The site on this Apple domain-containing protein from Roseobacteraceae posed a problem of mixed chemistry. Aromatic and aliphatic side chains lay among charged groups and small hydroxyl residues, spread over helices, strands and loops. A binder had to cover the nonpolar surface without stranding polar groups away from water.

Target sequence: MTQKPCYGTMFPETLGGGADNGTVTGKVFGYDTVPRGLAGPKRTPNVDTKEWEECLKCEAFDSCYKLSSAKFTLLTAIDGPIQT

Starting design, a 91-residue minibinder that met the site through helices 1 and 3: SSLERREKMLKVFLKVFQAILDARDEYQQTGDKEKVDKYIDKIKDKIKESFDELIKEDEDEDEEELEEARKQYSFLLEFVEQFQKIINLLN

Predicted structure:
């Protein structure tokens, strides 16, 4: 099966820069970073419903979603090291 | 009804996505694997509760639509479990 150019890109591939305003977007899912005053910045997820519905129709959806989500979860887990 | 179900599923997914972002921020700030692990377990419980309520509301609906919903909830659980596994591997 030939993979489409968008394969594995449903989620953002970077977490963005600082804590200020910013939008990070994958093919389908993304989030906005907005200031929240004393509580620090808030990250609000969003979804492109047209792209979601197109991905649901894709023959490769199952593997694409699994790869996309695995890449994002790994990114969120290792980006920003936690010292013990 | 089918359209409404898909919109409800997407809202649940966004709440789960938000919860993963919150869990990541908590882990990054504290490094407390046990706290994050318990939080993720609660998220998994909420996903299962959301699915149970969806089935209860639409139990007379198209069998094919219920199977699609079950598949999407399975993806949500897998997403959360992947994050949990990765956090537990980090030291």
């Amino acid at each position: 099966m030939t993979q489409k150019p968008c394969y594995g890109t449903m989620f953002p591939e970077t977490l963005g820069g600082g804590a200020d305003n910013g939008t990070v977007t994958g093919k389908v899912f993304g989030y906005d970073t907005v200031p929240r005053g004393l509580a620090g910045p808030k990250r609000t997820p969003n979804v492109d419903t047209k792209e979601w519905e197109e991905c649901l129709k894709c023959e490769a959806f199952d593997s694409c979603y699994k790869l996309s989500s695995a890449k994002f979860t790994l990114l969120t887990a290792i980006d920003g090291p936690i010292q013990t | 009804s089918s359209l409404e179900r898909r919109e409800k599923m997407l809202k649940v997914f966004l709440k789960v996505f938000q919860a993963i972002l919150d869990a990541r921020d908590e882990y990054q700030q504290t490094g407390d694997k046990e706290k994050v692990d318990k939080y993720i377990d609660k998220i998994k419980d909420k996903i299962k509760e959301s699915f149970d309520e969806l089935i209860k509301e639409d139990e007379d609906e198209d069998e094919e639509e219920l199977e699609e919903a079950r598949k999407q909830y399975s993806f949500l659980l897998e997403f959360v479990e992947q994050f949990q596994k990765i956090i537990n591997l980090l030291n």

All structures and changes in binding described here were computed, and none was measured. Substitutions always refer to the binder.

## Variant 1: F13V+D22G

In helix 1, F13 lay against target F11, F29 and Y65, while D22 had no lasting partner. The pair was predicted to be neutral, and the starting design remained the running best. V13 kept target F29 and reached W52 but lost F11 and Y65, so new contacts may have offset the missing ring.

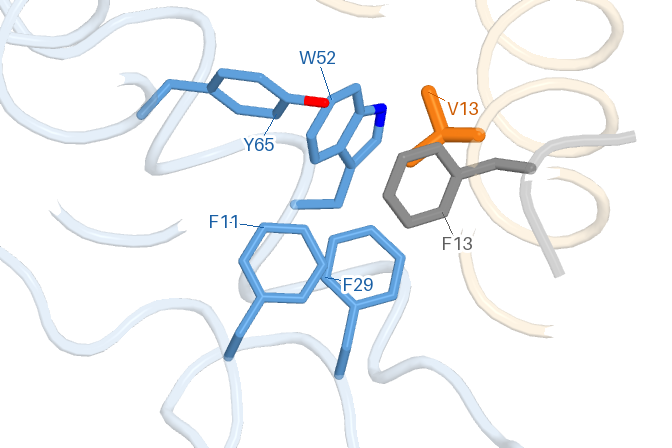
F13V with target F11, F29, W52 and Y65; close-ups show the old side chain gray, the new one orange and target residues blue. The close-ups each come from a single predicted structure, whose polar contacts are dashed; the text counts only contacts that most of the models share.

## Variant 2: L14A+F79L

L14 in helix 1 covered target P45, N46 and V47, and F79 in helix 3 touched target F11, S69, F72 and T73. Shrinking both was computed to be neutral. A14 retained only target P45, and L79 lost target F72, suggesting that neither position needed its full bulk.

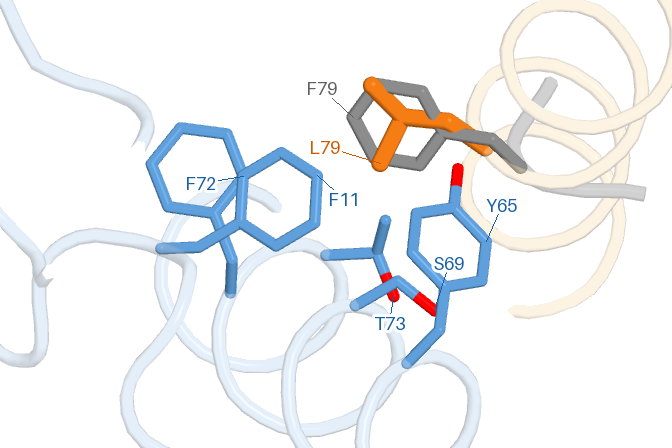
F79L with target F11, Y65, S69, F72 and T73.

## Variant 3: I86N

I86, late in helix 3, rested against target T73, L74 and A77. Its replacement was predicted to be beneficial and became the running best. N86 hydrogen-bonded to the side chain and backbone of target T73 while still touching L74. The amide probably suited this partly polar patch by satisfying groups that isoleucine could only cover.

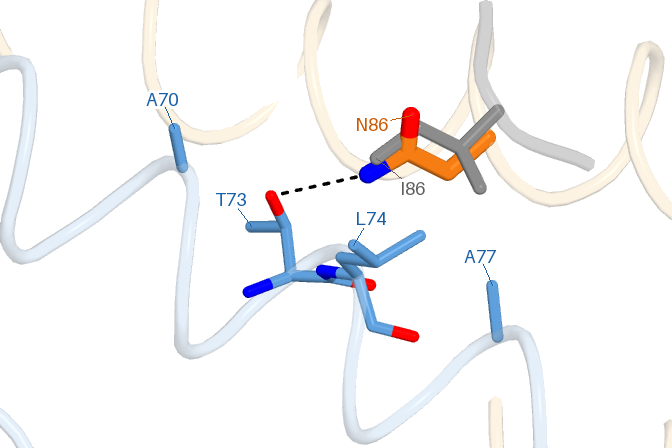
I86N with target A70, T73, L74 and A77.

## Variant 4: F13H+F79M

These substitutions replaced the rings facing target F11, F29 and Y65 (binder F13) and target F11, S69, F72 and T73 (binder F79). Together they were computed to be strongly favorable, and both were carried forward.

H13 touched target F29, W52 and Y65 and hydrogen-bonded to Y65, which neither phenylalanine nor valine side chains can do. M79 kept target F11 and S69, while binder I20 gained target F72. A polar ring and a flexible chain may have let the helices settle better, but their contributions were not separated.

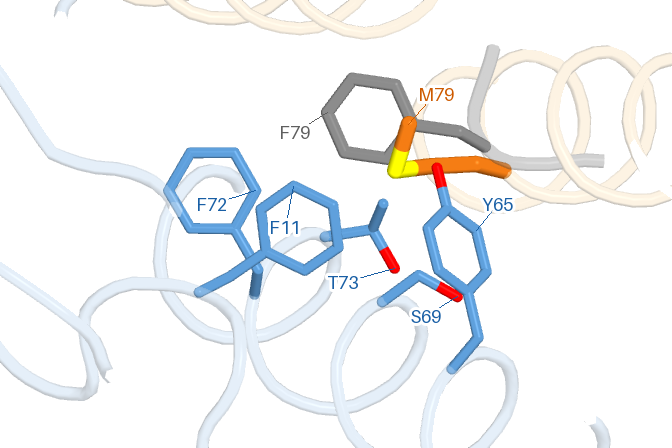
F79M with target F11, Y65, S69, F72 and T73.

## Variant 5: L14T+Q18M+Q28R

Along helix 1, L14 contacted target P45, N46 and V47, Q18 touched target P45, and Q28 only grazed the target's D79–P81 loop. The combination was predicted to be beneficial and became the running best.

T14 kept target P45 and V47, and M18 stretched across target Y31, R43, T44 and P45. R28 made hydrogen bonds to the backbone of target G80 and I82, the latter through its own backbone. Binder D22 also gained a salt bridge to target R43. Broader coverage of the strands was a plausible cause, though no substitution was isolated.

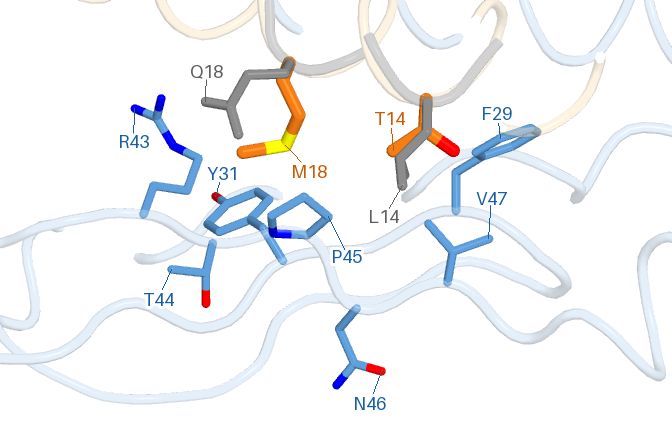
L14T and Q18M with target F29, Y31 and R43–V47.

## Variant 6: Y27H+Q82L

Y27 in helix 1 touched target P81, and Q82 in helix 3 touched target T73. No clear change in binding was predicted. H27 preserved the proline contact, and L82 shifted to target A70, apparently trading one modest contact for another.

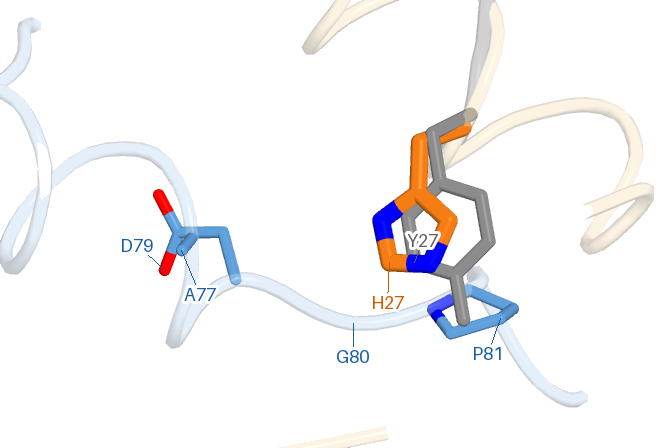
Y27H with target A77, D79, G80 and P81.

## Variant 7: L3K+Q82N

L3, at the start of helix 1, had no persistent contact, whereas Q82 met target T73. The computed effect was neutral. K3 also stayed off the target, and the shorter amide of N82 still reached target T73, leaving the interface much as before.

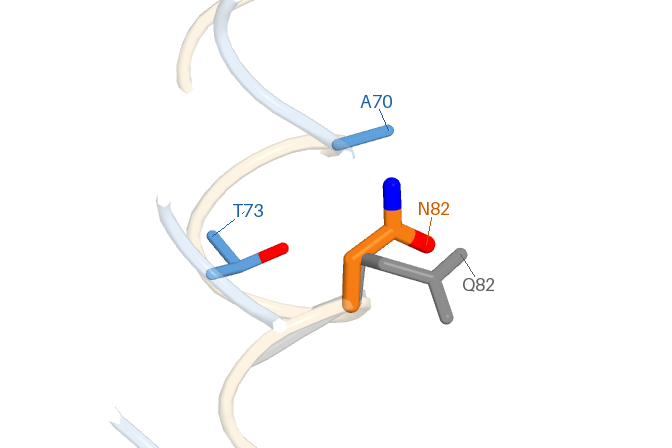
Q82N with target A70 and T73.

## Variant 8: Y27F

This substitution removed the hydroxyl from the ring beside target P81. It was predicted to be neutral. F27 had no stable contact with the target, implying that the proline contact contributed little.

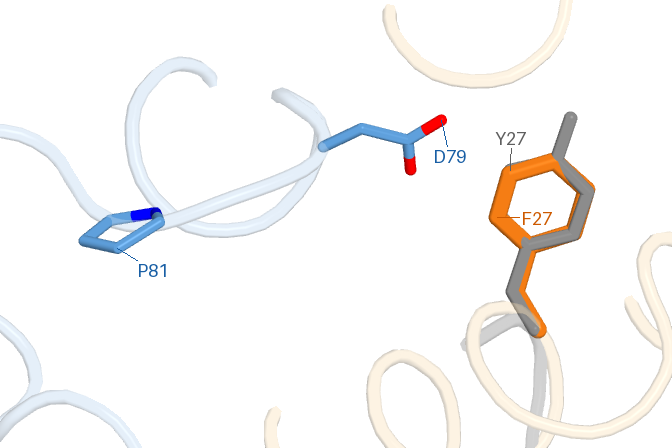
Y27F with target D79 and P81.

## Variant 9: Q72H+Q82N

In helix 3, Q72 only brushed target W52, L56 and F61, and Q82 lay against target T73. Predicted binding was essentially unchanged, and neither substitution was kept. H72 settled against target W52 and F61 while N82 held target T73, but the added aromatic contact brought no evident gain.

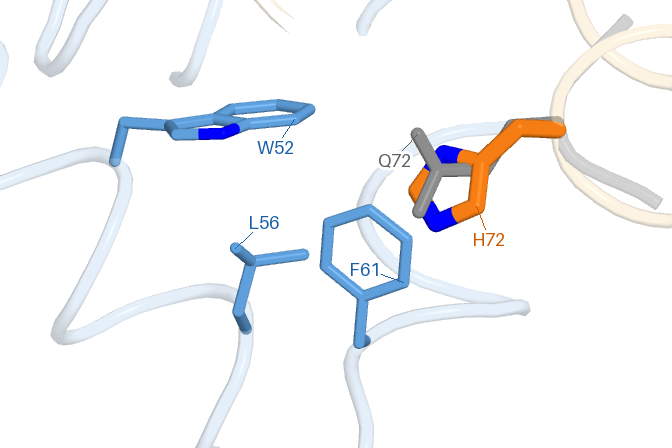
Q72H with target W52, L56 and F61.

## Variant 10: Y27F+Q72H

Y27 sat beside target P81, and Q72 skimmed target W52, L56 and F61. This pairing was computed to be neutral. F27 retained the proline contact here, and H72 again met target W52 and F61. Both positions were probably peripheral.

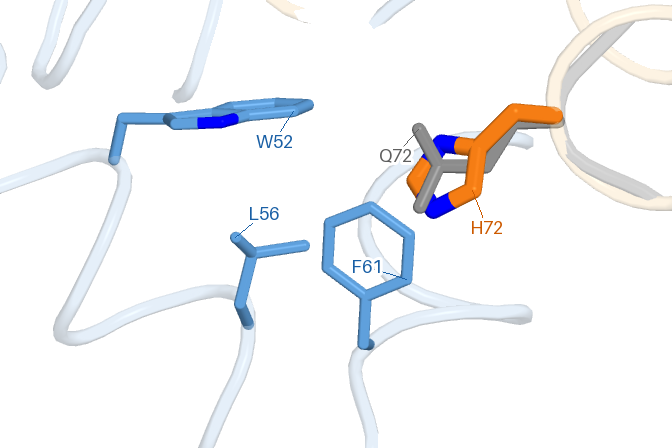
Q72H beside target W52, L56 and F61.

## Variant 11: M18G+I20L

In helix 1, M18 spanned target Y31, R43, T44 and P45, and I20 touched target F72. The pair was predicted to be deleterious and was dropped. L20 kept its partner, but G18 only grazed target P45. Binder F17 lost target Y31, and the salt bridge from binder D22 to target R43 disappeared. Glycine was the likelier cause, since it removed a side chain and tends to destabilize helices.

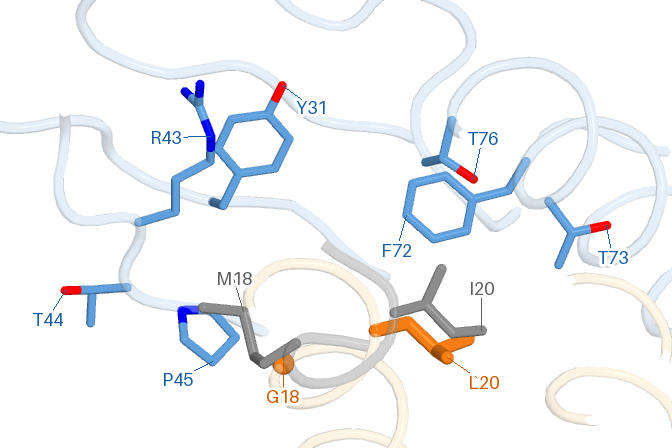
M18G and I20L with target Y31, R43, T44, P45, F72, T73 and T76.

## Variant 12: Y27F+K71R+Q72H

K71 in helix 3 formed a salt bridge with target D62, Y27 touched target P81, and Q72 lay loosely near target W52, L56 and F61. The computed outcome was neutral. R71 preserved the salt bridge, suggesting that either cation served. F27 lost its contact, and H72 met target W52 and F61.

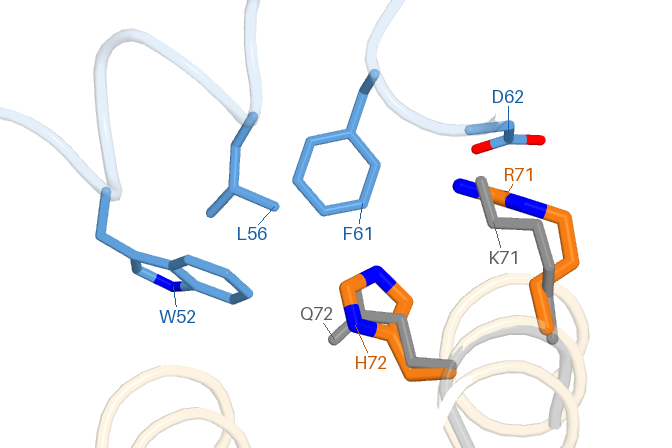
Q72H and K71R with target W52, L56, F61 and D62.

## Variant 13: F17L

F17, midway along helix 1, nestled among target F11, P12, F29, G30, Y31 and F72. Leucine here was computed to be strongly unfavorable and was not kept. L17 lost target F11, P12 and Y31, and neighboring binder M18 lost target T44. Hydrophobicity alone seemed insufficient: this aromatic pocket probably needed the reach and flat face of a ring.

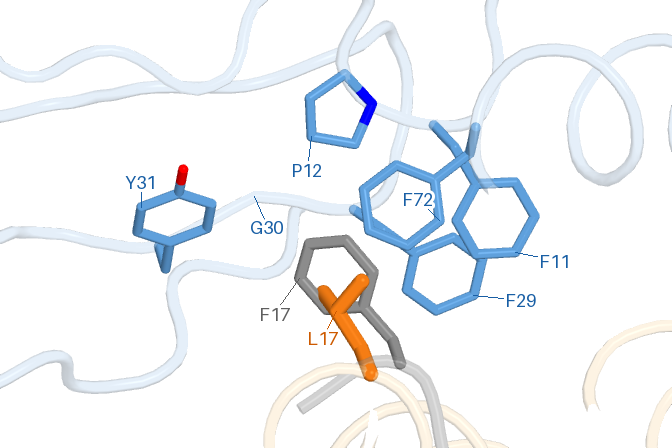
F17L with target F11, P12, F29, G30, Y31 and F72.

## Variant 14: Y27F+Q72H+Y73F

Y27 contacted target P81, Q72 brushed target W52, L56 and F61, and Y73 in helix 3 had no regular target partner. The set was predicted to be neutral. F27 kept target P81, H72 touched target W52 and F61, and binder F73 stayed off the interface. Neither lost hydroxyl appeared important.

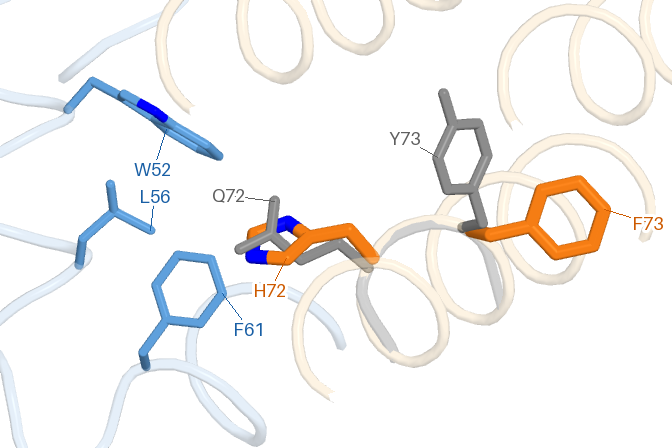
Q72H and Y73F with target W52, L56 and F61.

## Variant 15: L10W+R28W

In helix 1, L10 lay against target F29, V47, T49 and W52, while R28 hydrogen-bonded to the backbone of target G80 and I82. Tryptophan at both positions was computed to be neutral. W10 lost target F29, and W28 exchanged the hydrogen bonds for contact with target G80 and P81. Those bonds may have been dispensable, or the larger rings may have compensated.

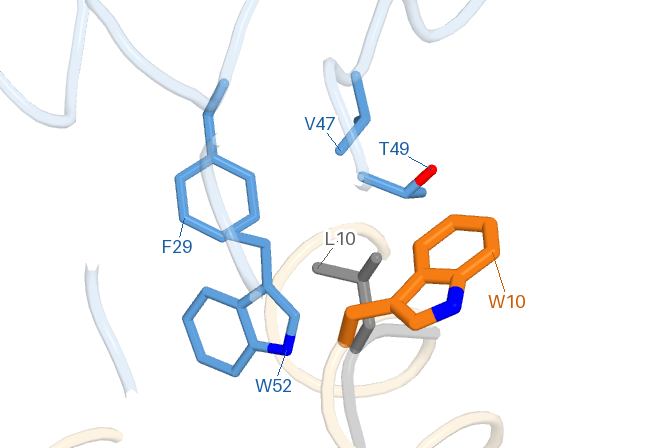
L10W with target F29, V47, T49 and W52.

## Variant 16: F17N+K71R+N86F

F17 filled the target's aromatic pocket, K71 paired with target D62, and N86 hydrogen-bonded to the backbone of target T73. The prediction was strongly deleterious, and the running best stood. N17 touched only target F11. R71 kept the salt bridge, while F86 lay against target T73 and L74 without a hydrogen bond. Given the F17L result, the emptied pocket probably dominated, although N86F may have added to the loss.

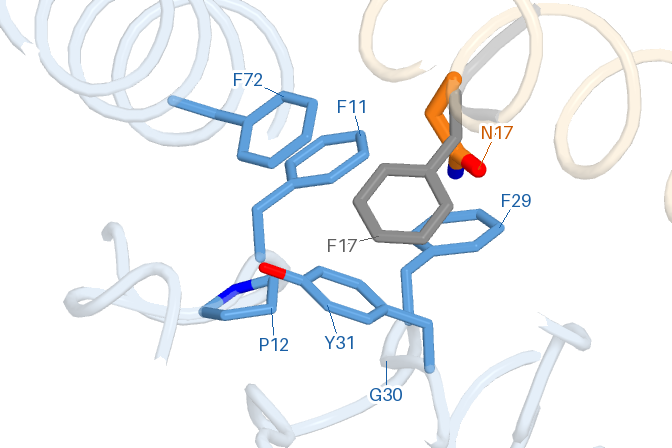
F17N with target F11, P12, F29, G30, Y31 and F72.

## Variant 17: R28Y+Q72I

R28 bonded to the target backbone at G80 and I82, and Q72 sat at the fringe of target W52, L56 and F61. The substitutions were predicted to be neutral together. Y28 leaned on target G80 and P81, and I72 touched target F61. As with tryptophan, a ring seemed an adequate replacement at binder position 28.

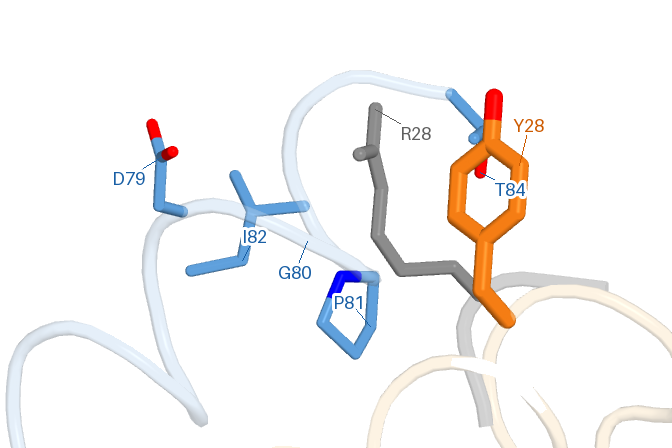
R28Y with target D79, G80, P81, I82 and T84.

## Variant 18: Q72H

Here Q72, in light contact with target W52, L56 and F61, was changed alone. The substitution was computed to be neutral. H72 again lay against target W52 and F61, and the contacts did not explain why this failed to help.

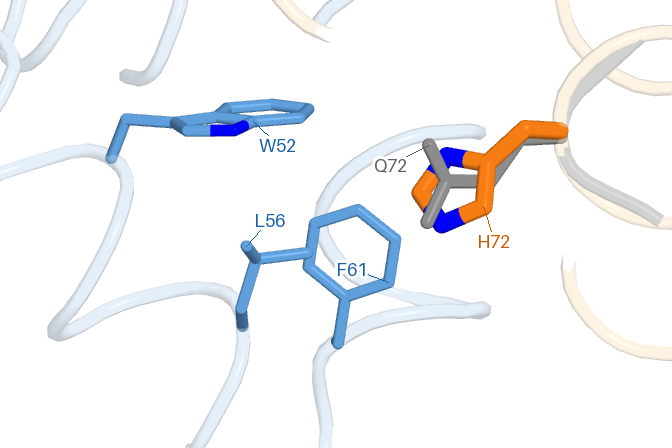
Q72H with target W52, L56 and F61.

## What the predictions favored

The overall best was variant 5, carrying F13H+L14T+Q18M+Q28R+F79M+I86N. It had a confidently modelled interface and was predicted to bind far better than the starting design.

Final sequence: SSLERREKMLKVHTKVFMAILDARDEYRQTGDKEKVDKYIDKIKDKIKESFDELIKEDEDEDEEELEEARKQYSFLLEMVEQFQKNINLLN

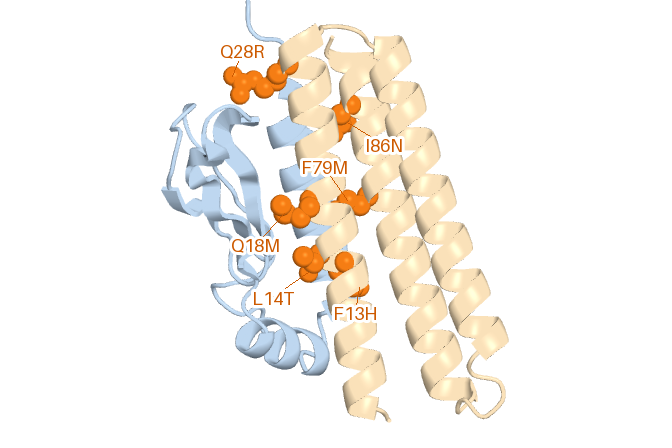
The final complex, with the target pale blue, the binder pale orange and side chains that differ from the start as orange spheres.

The predictions most clearly favored phenylalanine at binder position 17, among the target's F11, F29, Y31 and F72 rings. They also favored asparagine at 86, hydrogen-bonding to target T73. With support only from combined substitutions, they favored a polar ring at 13 beside target Y65, a flexible nonpolar chain at 79, and a long nonpolar chain at 18 across target Y31 and R43–P45.

Around this core, the best model kept hydrophobic L10, L21, F75 and F83 on the binder, along with salt bridges to target R43, E53, D62 and D79. Most of these were not tested directly. Binder positions 27, 28, 72 and 82 tolerated several side chains, and extra contact there brought no clear predicted benefit. The changes to avoid were a smaller, nonaromatic residue at 17 and, probably, glycine at 18.